User: The target is a peptidyl-prolyl cis-trans isomerase from Sphingomonadales.

Target sequence: MKKALTIFAALSFAIPAAAQDGPEAGAAGSLAWHNNQQSALHILSAADGWHRLEGGVMFRRIAGGGTGPAPTVADEVTLHYTGSFTDGEVFDNSVSRGEPATFPLSRLVEGWQIAVPYMGVGDTAEIVIPAEKAYGLDGRGPIPGGATLLFTIELLGVPSKGV

Starting nanobody, numbered sequentially like the target: EVQLLESGGGEVQPGGSLRLSCAASGFTLGNYNMSWYRQAPGKQREWVSIIPGDGYINYAESVKGRFTISRDNAKNTLYLQMSSLRAEDTAVYYCARIKNLVIGEEDELIDYWGQGTLVTVKP

Structure prediction before any mutation:
């Protein structure tokens, strides 16, 4: 049987075709694309479970109770994640490699440092990060400047807390 | 053991074409974000193109429309088709595996580099 239904990670992302609220977003750097990046943040509402964190980082727990051990920025975190752009294209994915990633949280993009401490081990959360808390106006490599980034993160462990 | 082995570099006239190859071993190339970088004499290494394990191909602005990144998962090989080559494309070209894009430190982004292959565009 195909376990190809990793669509769970893609389908759990609650930014529906809302990233397409207007005409196609266009090429990176265009006005339409820039407006799309901002719109992806503005459509997220408390009624749909979204919380606004420092710097405009948007957070929504979609699984787990929030009761497991929570990391601080000083901790290592063990996690799976999928990162995508507002048009749904994936730019990074630990799940397809089959191995969770362990990192010092302090070495990860700022939006993660802001959001992941709100998670407990066993949680899955959606996080939408404005460019200012990710790669800024200049971007980095494959990520254009000004990009809003969307993540689904499953927090699997905080090794310093015995999990 | 992870290895990346580039080939296909050489001398070419302006406007010419080359195809670079990067044979990967020790991992499944299609599961990773793979990229090409280049380093011209006296300059810092710069990003050229990325092909993700799943999703979005992208290019540096300076090469858009002239370079095409691709892969053959059956051969575990990454390619860079270069066309309309210019003098400023002269560089050592490197195949690279991106560790994780969420790493905030630029110098930790790549976990494996190839040895490089020299492309020289001559008058």

All structures and binding outcomes here are predicted rather than measured.

What does N100P do in the binder's CDR3?

Reply: The modelled interface deteriorates. N100 hydrogen-bonds to target Y81 and rests against target F103. Proline lacks that amide and restricts the backbone, but the candidate has no reliable pose to show which matters.

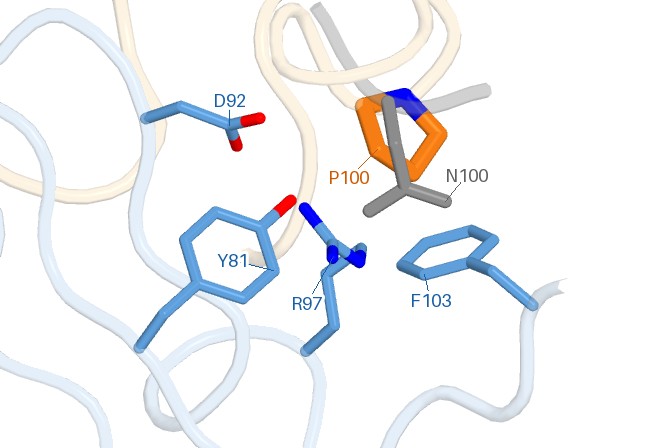
N100P near target Y81 and F103, with the old side chain gray, the new one orange and target residues blue. Each close-up shows one of several predicted models, with close polar atoms joined by dashes; the text follows the consensus of the predictions, so the two can differ.

User: What about L101I+I103P in that loop?

Reply: It is inferior by the score. Originally, L101's backbone bonds to target D92 and Y135, and I103's to target R140. The swaps may distort this stretch, though the new placement is uncertain.

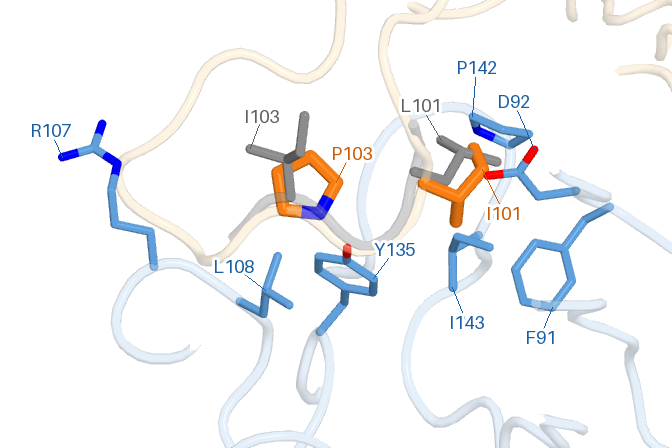
L101I+I103P near target F91, D92 and Y135.

User: And N58D+L109V, in CDR2 and CDR3?

Reply: The modelled interaction gets weaker. N58 bonds to target P142's backbone, while L109 only grazes target R140. Aspartate cannot donate that hydrogen bond, a possible cause, although no dependable pose emerges.

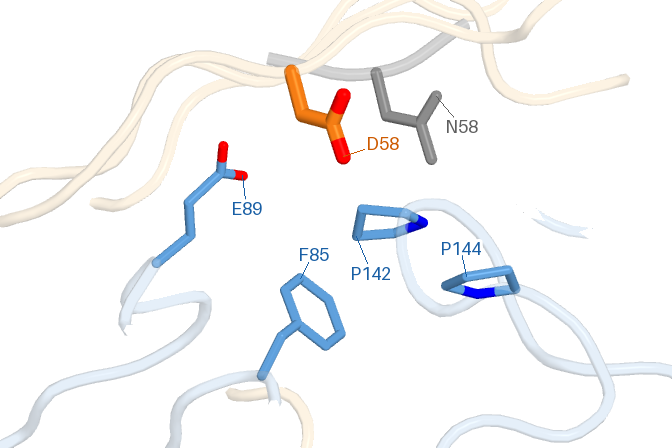
N58D near target E89 and P142.

User: How does L101F+I103F fare?

Reply: It scores about level, so the start remains the current lead. The rings add contacts with target I143, R107 and L108, and the backbone bond to target Y135 shifts from binder position 101 to 103. Extra contact brings no clear benefit.

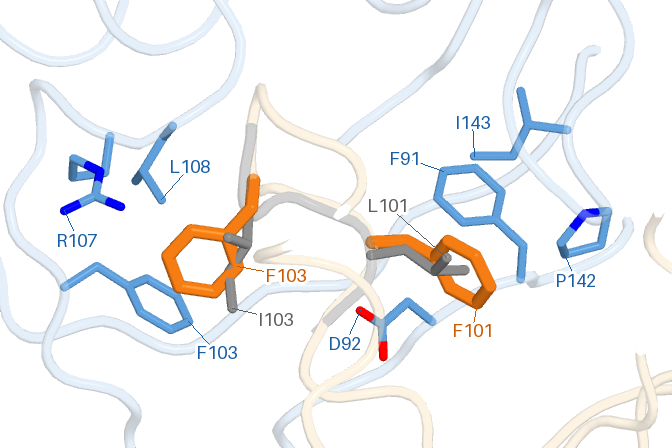
L101F+I103F near target R107, L108 and I143.

User: What happens with Y56H+V102S?

Reply: The modelled interface deteriorates. CDR2's Y56 lies against target F85 and E89, and V102 nestles among target Y81, W112 and F151. Polar serine probably suits that aromatic pocket poorly, but the pose is unresolved and histidine may contribute.

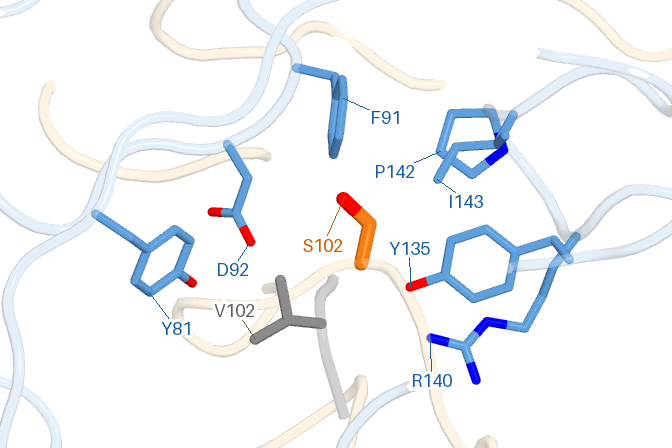
V102S laid onto the earlier design's pose, near target Y81 and Y135.

User: And V102M+I103E?

Reply: This candidate is inferior by the score. Methionine may crowd valine's pocket, and glutamate puts charge where isoleucine meets target F103. Without a trustworthy pose, both explanations are tentative.

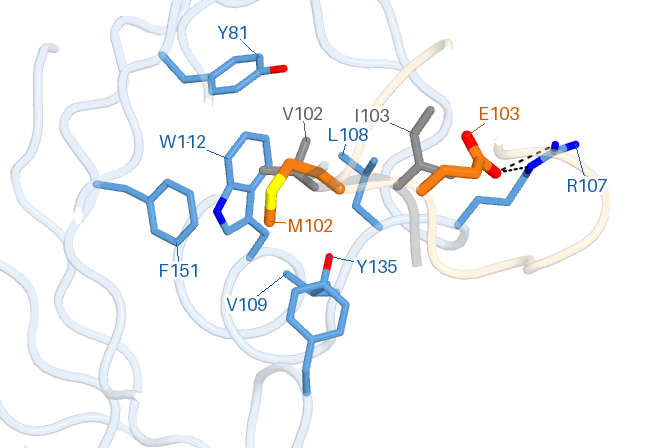
V102M+I103E near target Y81, W112 and F151.

User: What does G104I do?

Reply: The modelled interface improves greatly, making this the current lead. This CDR3 position keeps its backbone bonds to target R107 and R140 and now packs against target R107 and L108. Replacing flexible glycine may both steady the loop and fill space.

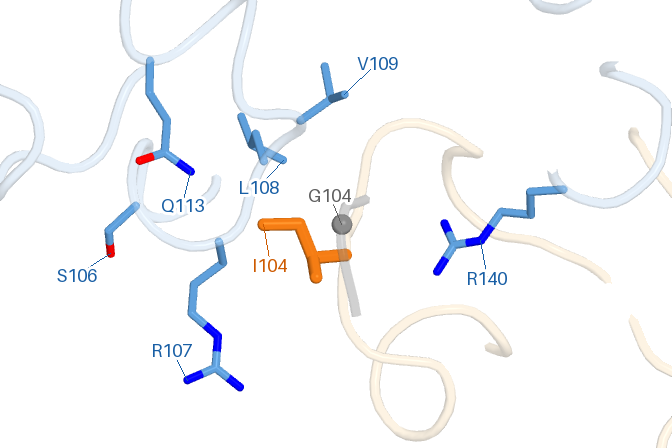
G104I near target R107, L108 and R140.

User: Building on that, N100V+E108D?

Reply: The modelled interaction gets weaker. V100 cannot make asparagine's hydrogen bond to target Y81, and V102 loses contact with that ring. The shorter D108 keeps the salt bridge to target R107 but loses packing against it and target F103. Either swap could be responsible.

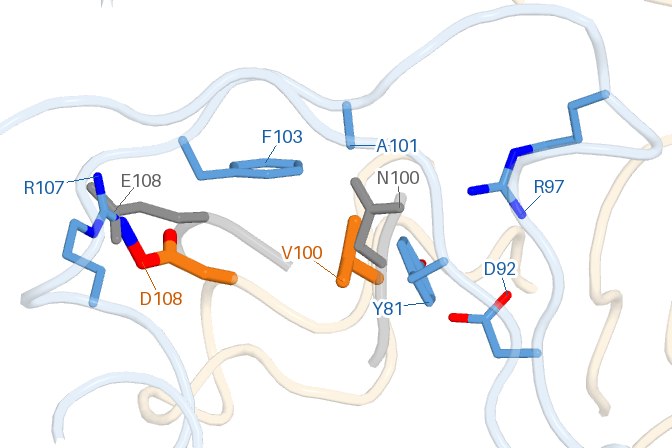
N100V+E108D near target Y81, F103 and R107.

User: How about Y56K?

Reply: The score hardly moves, and the current lead stays. Tyrosine's contacts with target F85 and D87 give way to packing against target E89 and a backbone bond with target V90, apparently an even trade.

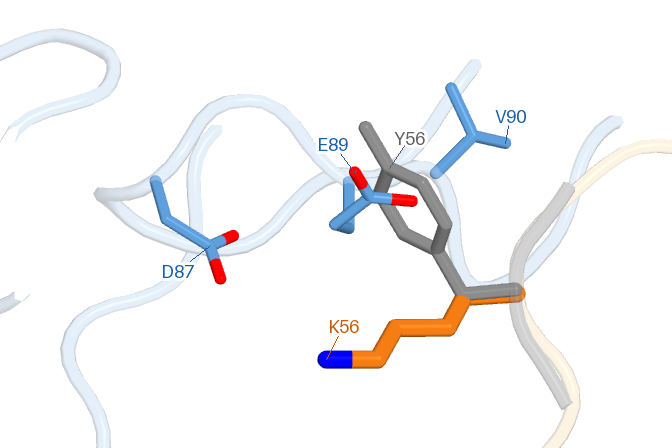
Y56K near target D87, E89 and V90, with the old binder laid onto the new pose.

User: And P52T+D54E in CDR2?

Reply: The modelled interaction gets much stronger, and both swaps join the current lead. T52 settles against target F91, which proline only brushes. E54 keeps touching target V90 and adds hydrogen bonds to target N93 and S96, while Y56 gains a bond to target P142's backbone. Neither swap can take sole credit.

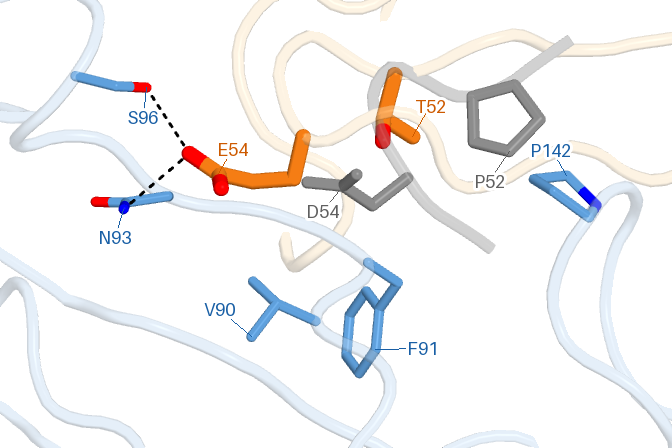
P52T+D54E near target F91, N93 and S96.

User: What of E54D+L109F?

Reply: The modelled interface holds steady, and neither swap is kept. The shorter D54 bonds to target N93 but no longer S96, while F109 leans on target R140. The changes may be minor or may cancel.

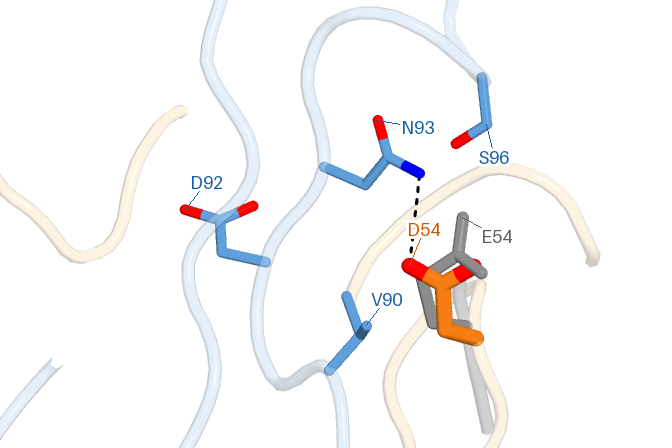
E54D near target N93 and S96.

User: What about Y56K+I103L?

Reply: It is far inferior by the score. K56 loses tyrosine's contact with target F91 and bond to target P142, while L103 adds contact with target L108. Since Y56K alone is neutral in the earlier lead, the cost may come from leucine or from the altered CDR2 relying more on tyrosine.

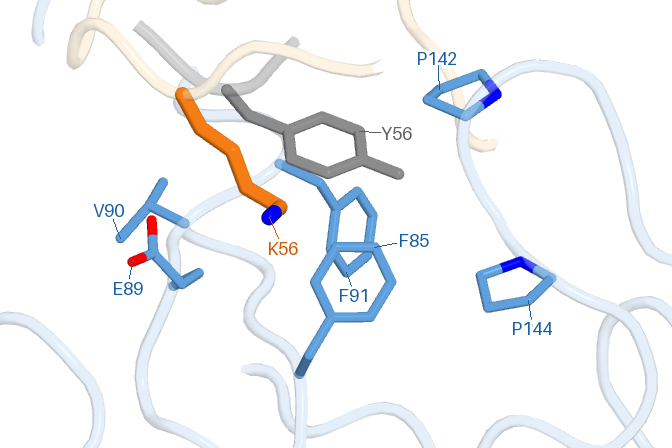
Y56K near target F85, F91 and P142.

User: And L101I+I103L?

Reply: The modelled interface deteriorates. Both positions keep their contacts and add target I143 and L108, respectively, but binder K99, V102 and E108 each lose an interaction. Different side-chain branching may unsettle the surrounding loop.

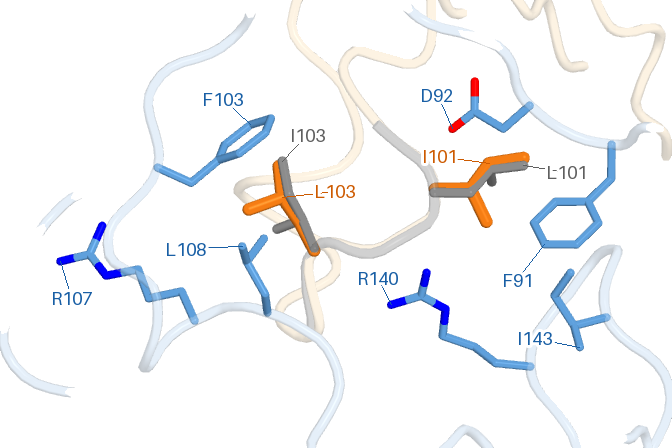
L101I+I103L near target F91, L108 and I143.

User: How does I103T+L109F do?

Reply: It is superior by the score and becomes the current lead. T103 still touches target F103, and its backbone bond moves from target R140 to Y135. Where leucine makes little contact, F109 lies against target Y135, R140 and P142. A ring plausibly suits those flat groups, though E54D+L109F brings no gain, so the pairing may matter.

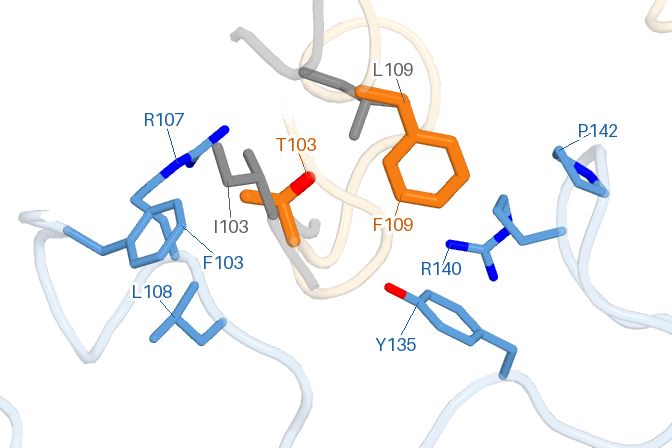
I103T+L109F near target F103, Y135, R140 and P142.

User: What about Y32D+I104E?

Reply: The modelled interaction is essentially unchanged, so the current lead stands. In CDR1, D32 largely loses tyrosine's contact with target R97. E104 gives up isoleucine's packing but retains the backbone bonds, suggesting that avoiding glycine matters more here than hydrophobicity.

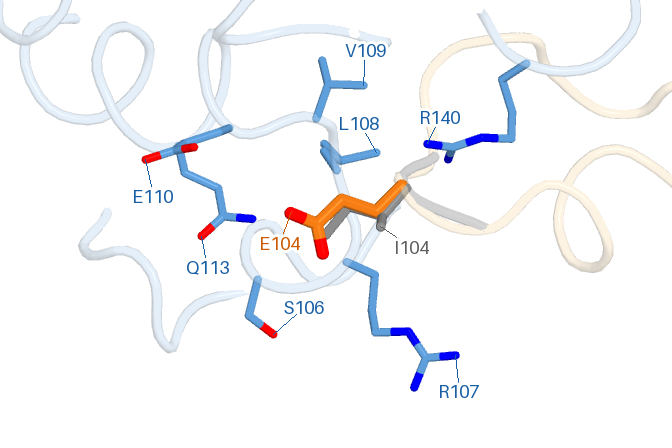
I104E near target R107, L108 and R140.

User: And L101I+V102L?

Reply: The modelled interface deteriorates sharply. L102 keeps valine's partners, but I101 loses packing against target D92 and its backbone bond to target Y135, and T103 parts from target F103. Extra bulk in the pocket or altered branching beside it may displace the loop.

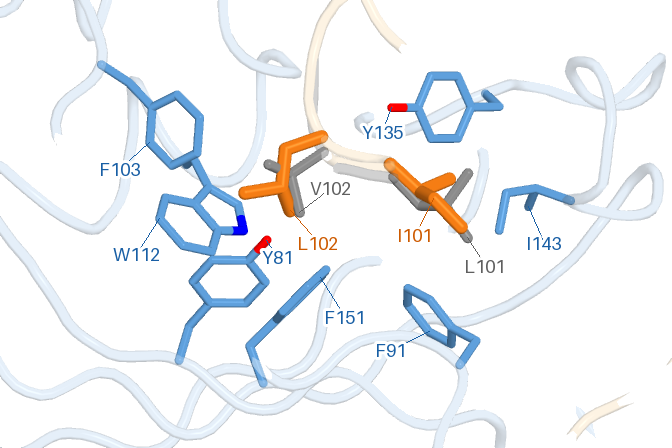
L101I+V102L near target Y81, W112, Y135 and F151.

User: What does Y56E do?

Reply: It scores about the same and is not carried forward. Glutamate loses the ring's contacts with target F85 and F91 and sits near the similarly charged target E89. A new bond from binder N58 to that residue may compensate.

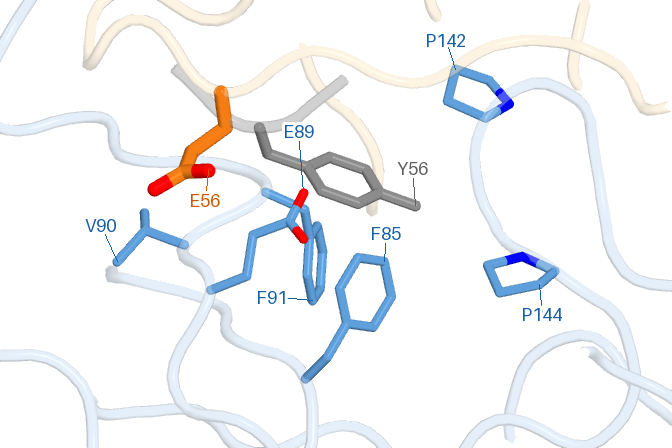
Y56E near target F85, E89 and F91.

User: And N100R+L101F?

Reply: The modelled interaction gets far weaker. Both positions keep their partners, while V102 loses its backbone bond to target Y135 and T103 its contact with target F103. Crowding is plausible, but the contacts do not fully explain so large a drop.

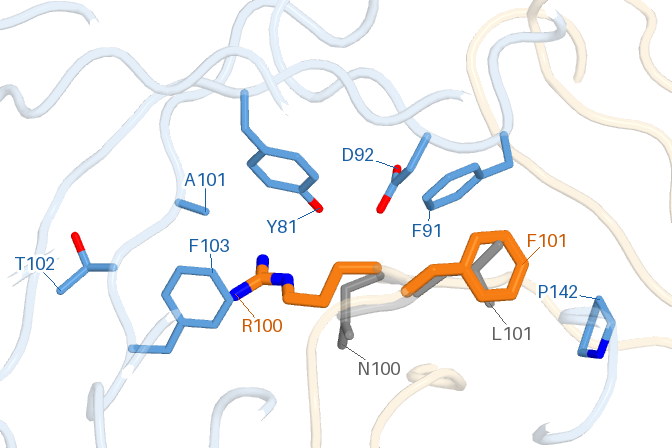
N100R+L101F near target F91, D92 and F103.

User: Which design is best overall, and what does this target want?

Reply: The best carries P52T+D54E+I103T+G104I+L109F. It is far superior to the start by the score, with a confidently predicted interface.

Final sequence: EVQLLESGGGEVQPGGSLRLSCAASGFTLGNYNMSWYRQAPGKQREWVSIITGEGYINYAESVKGRFTISRDNAKNTLYLQMSSLRAEDTAVYYCARIKNLVTIEEDEFIDYWGQGTLVTVKP

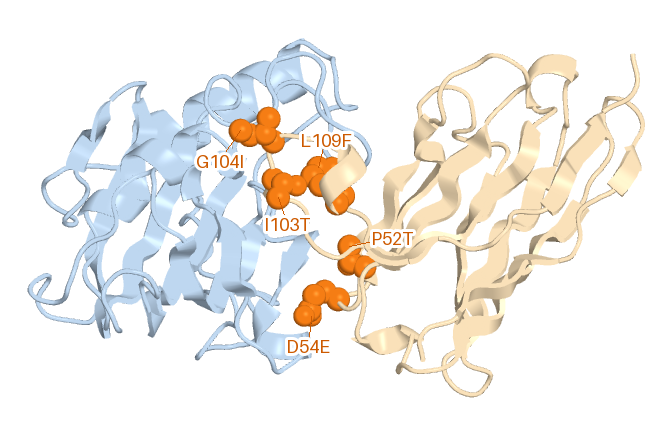
The final complex, with the target pale blue, the binder pale orange and side chains that differ from the start as orange spheres.

The predictions favor a closely fitted CDR3 whose backbone bonds to target D92, R107, V109, Y135 and R140. At its center, hydrophobic L101 covers target F91 and P142, and compact V102 occupies the pocket of target Y81, W112 and F151. Around these, they favor asparagine at binder position 100, isoleucine over glycine at 104, an acidic E108 facing target R107, and small T103 paired with aromatic F109.

In CDR2, they favor T52 together with E54, meeting target V90, F91 and N93 through packing and hydrogen bonding. Binder position 56 is more tolerant, accepting either charge as a single swap in the leads tested.

The predictions disfavor candidates that put proline at binder position 100 or 103, replace N100 or V102, or carry L101I, I103L or N58D+L109V. Most of those warnings come from paired swaps, so they apply more firmly to the combinations than to any one residue.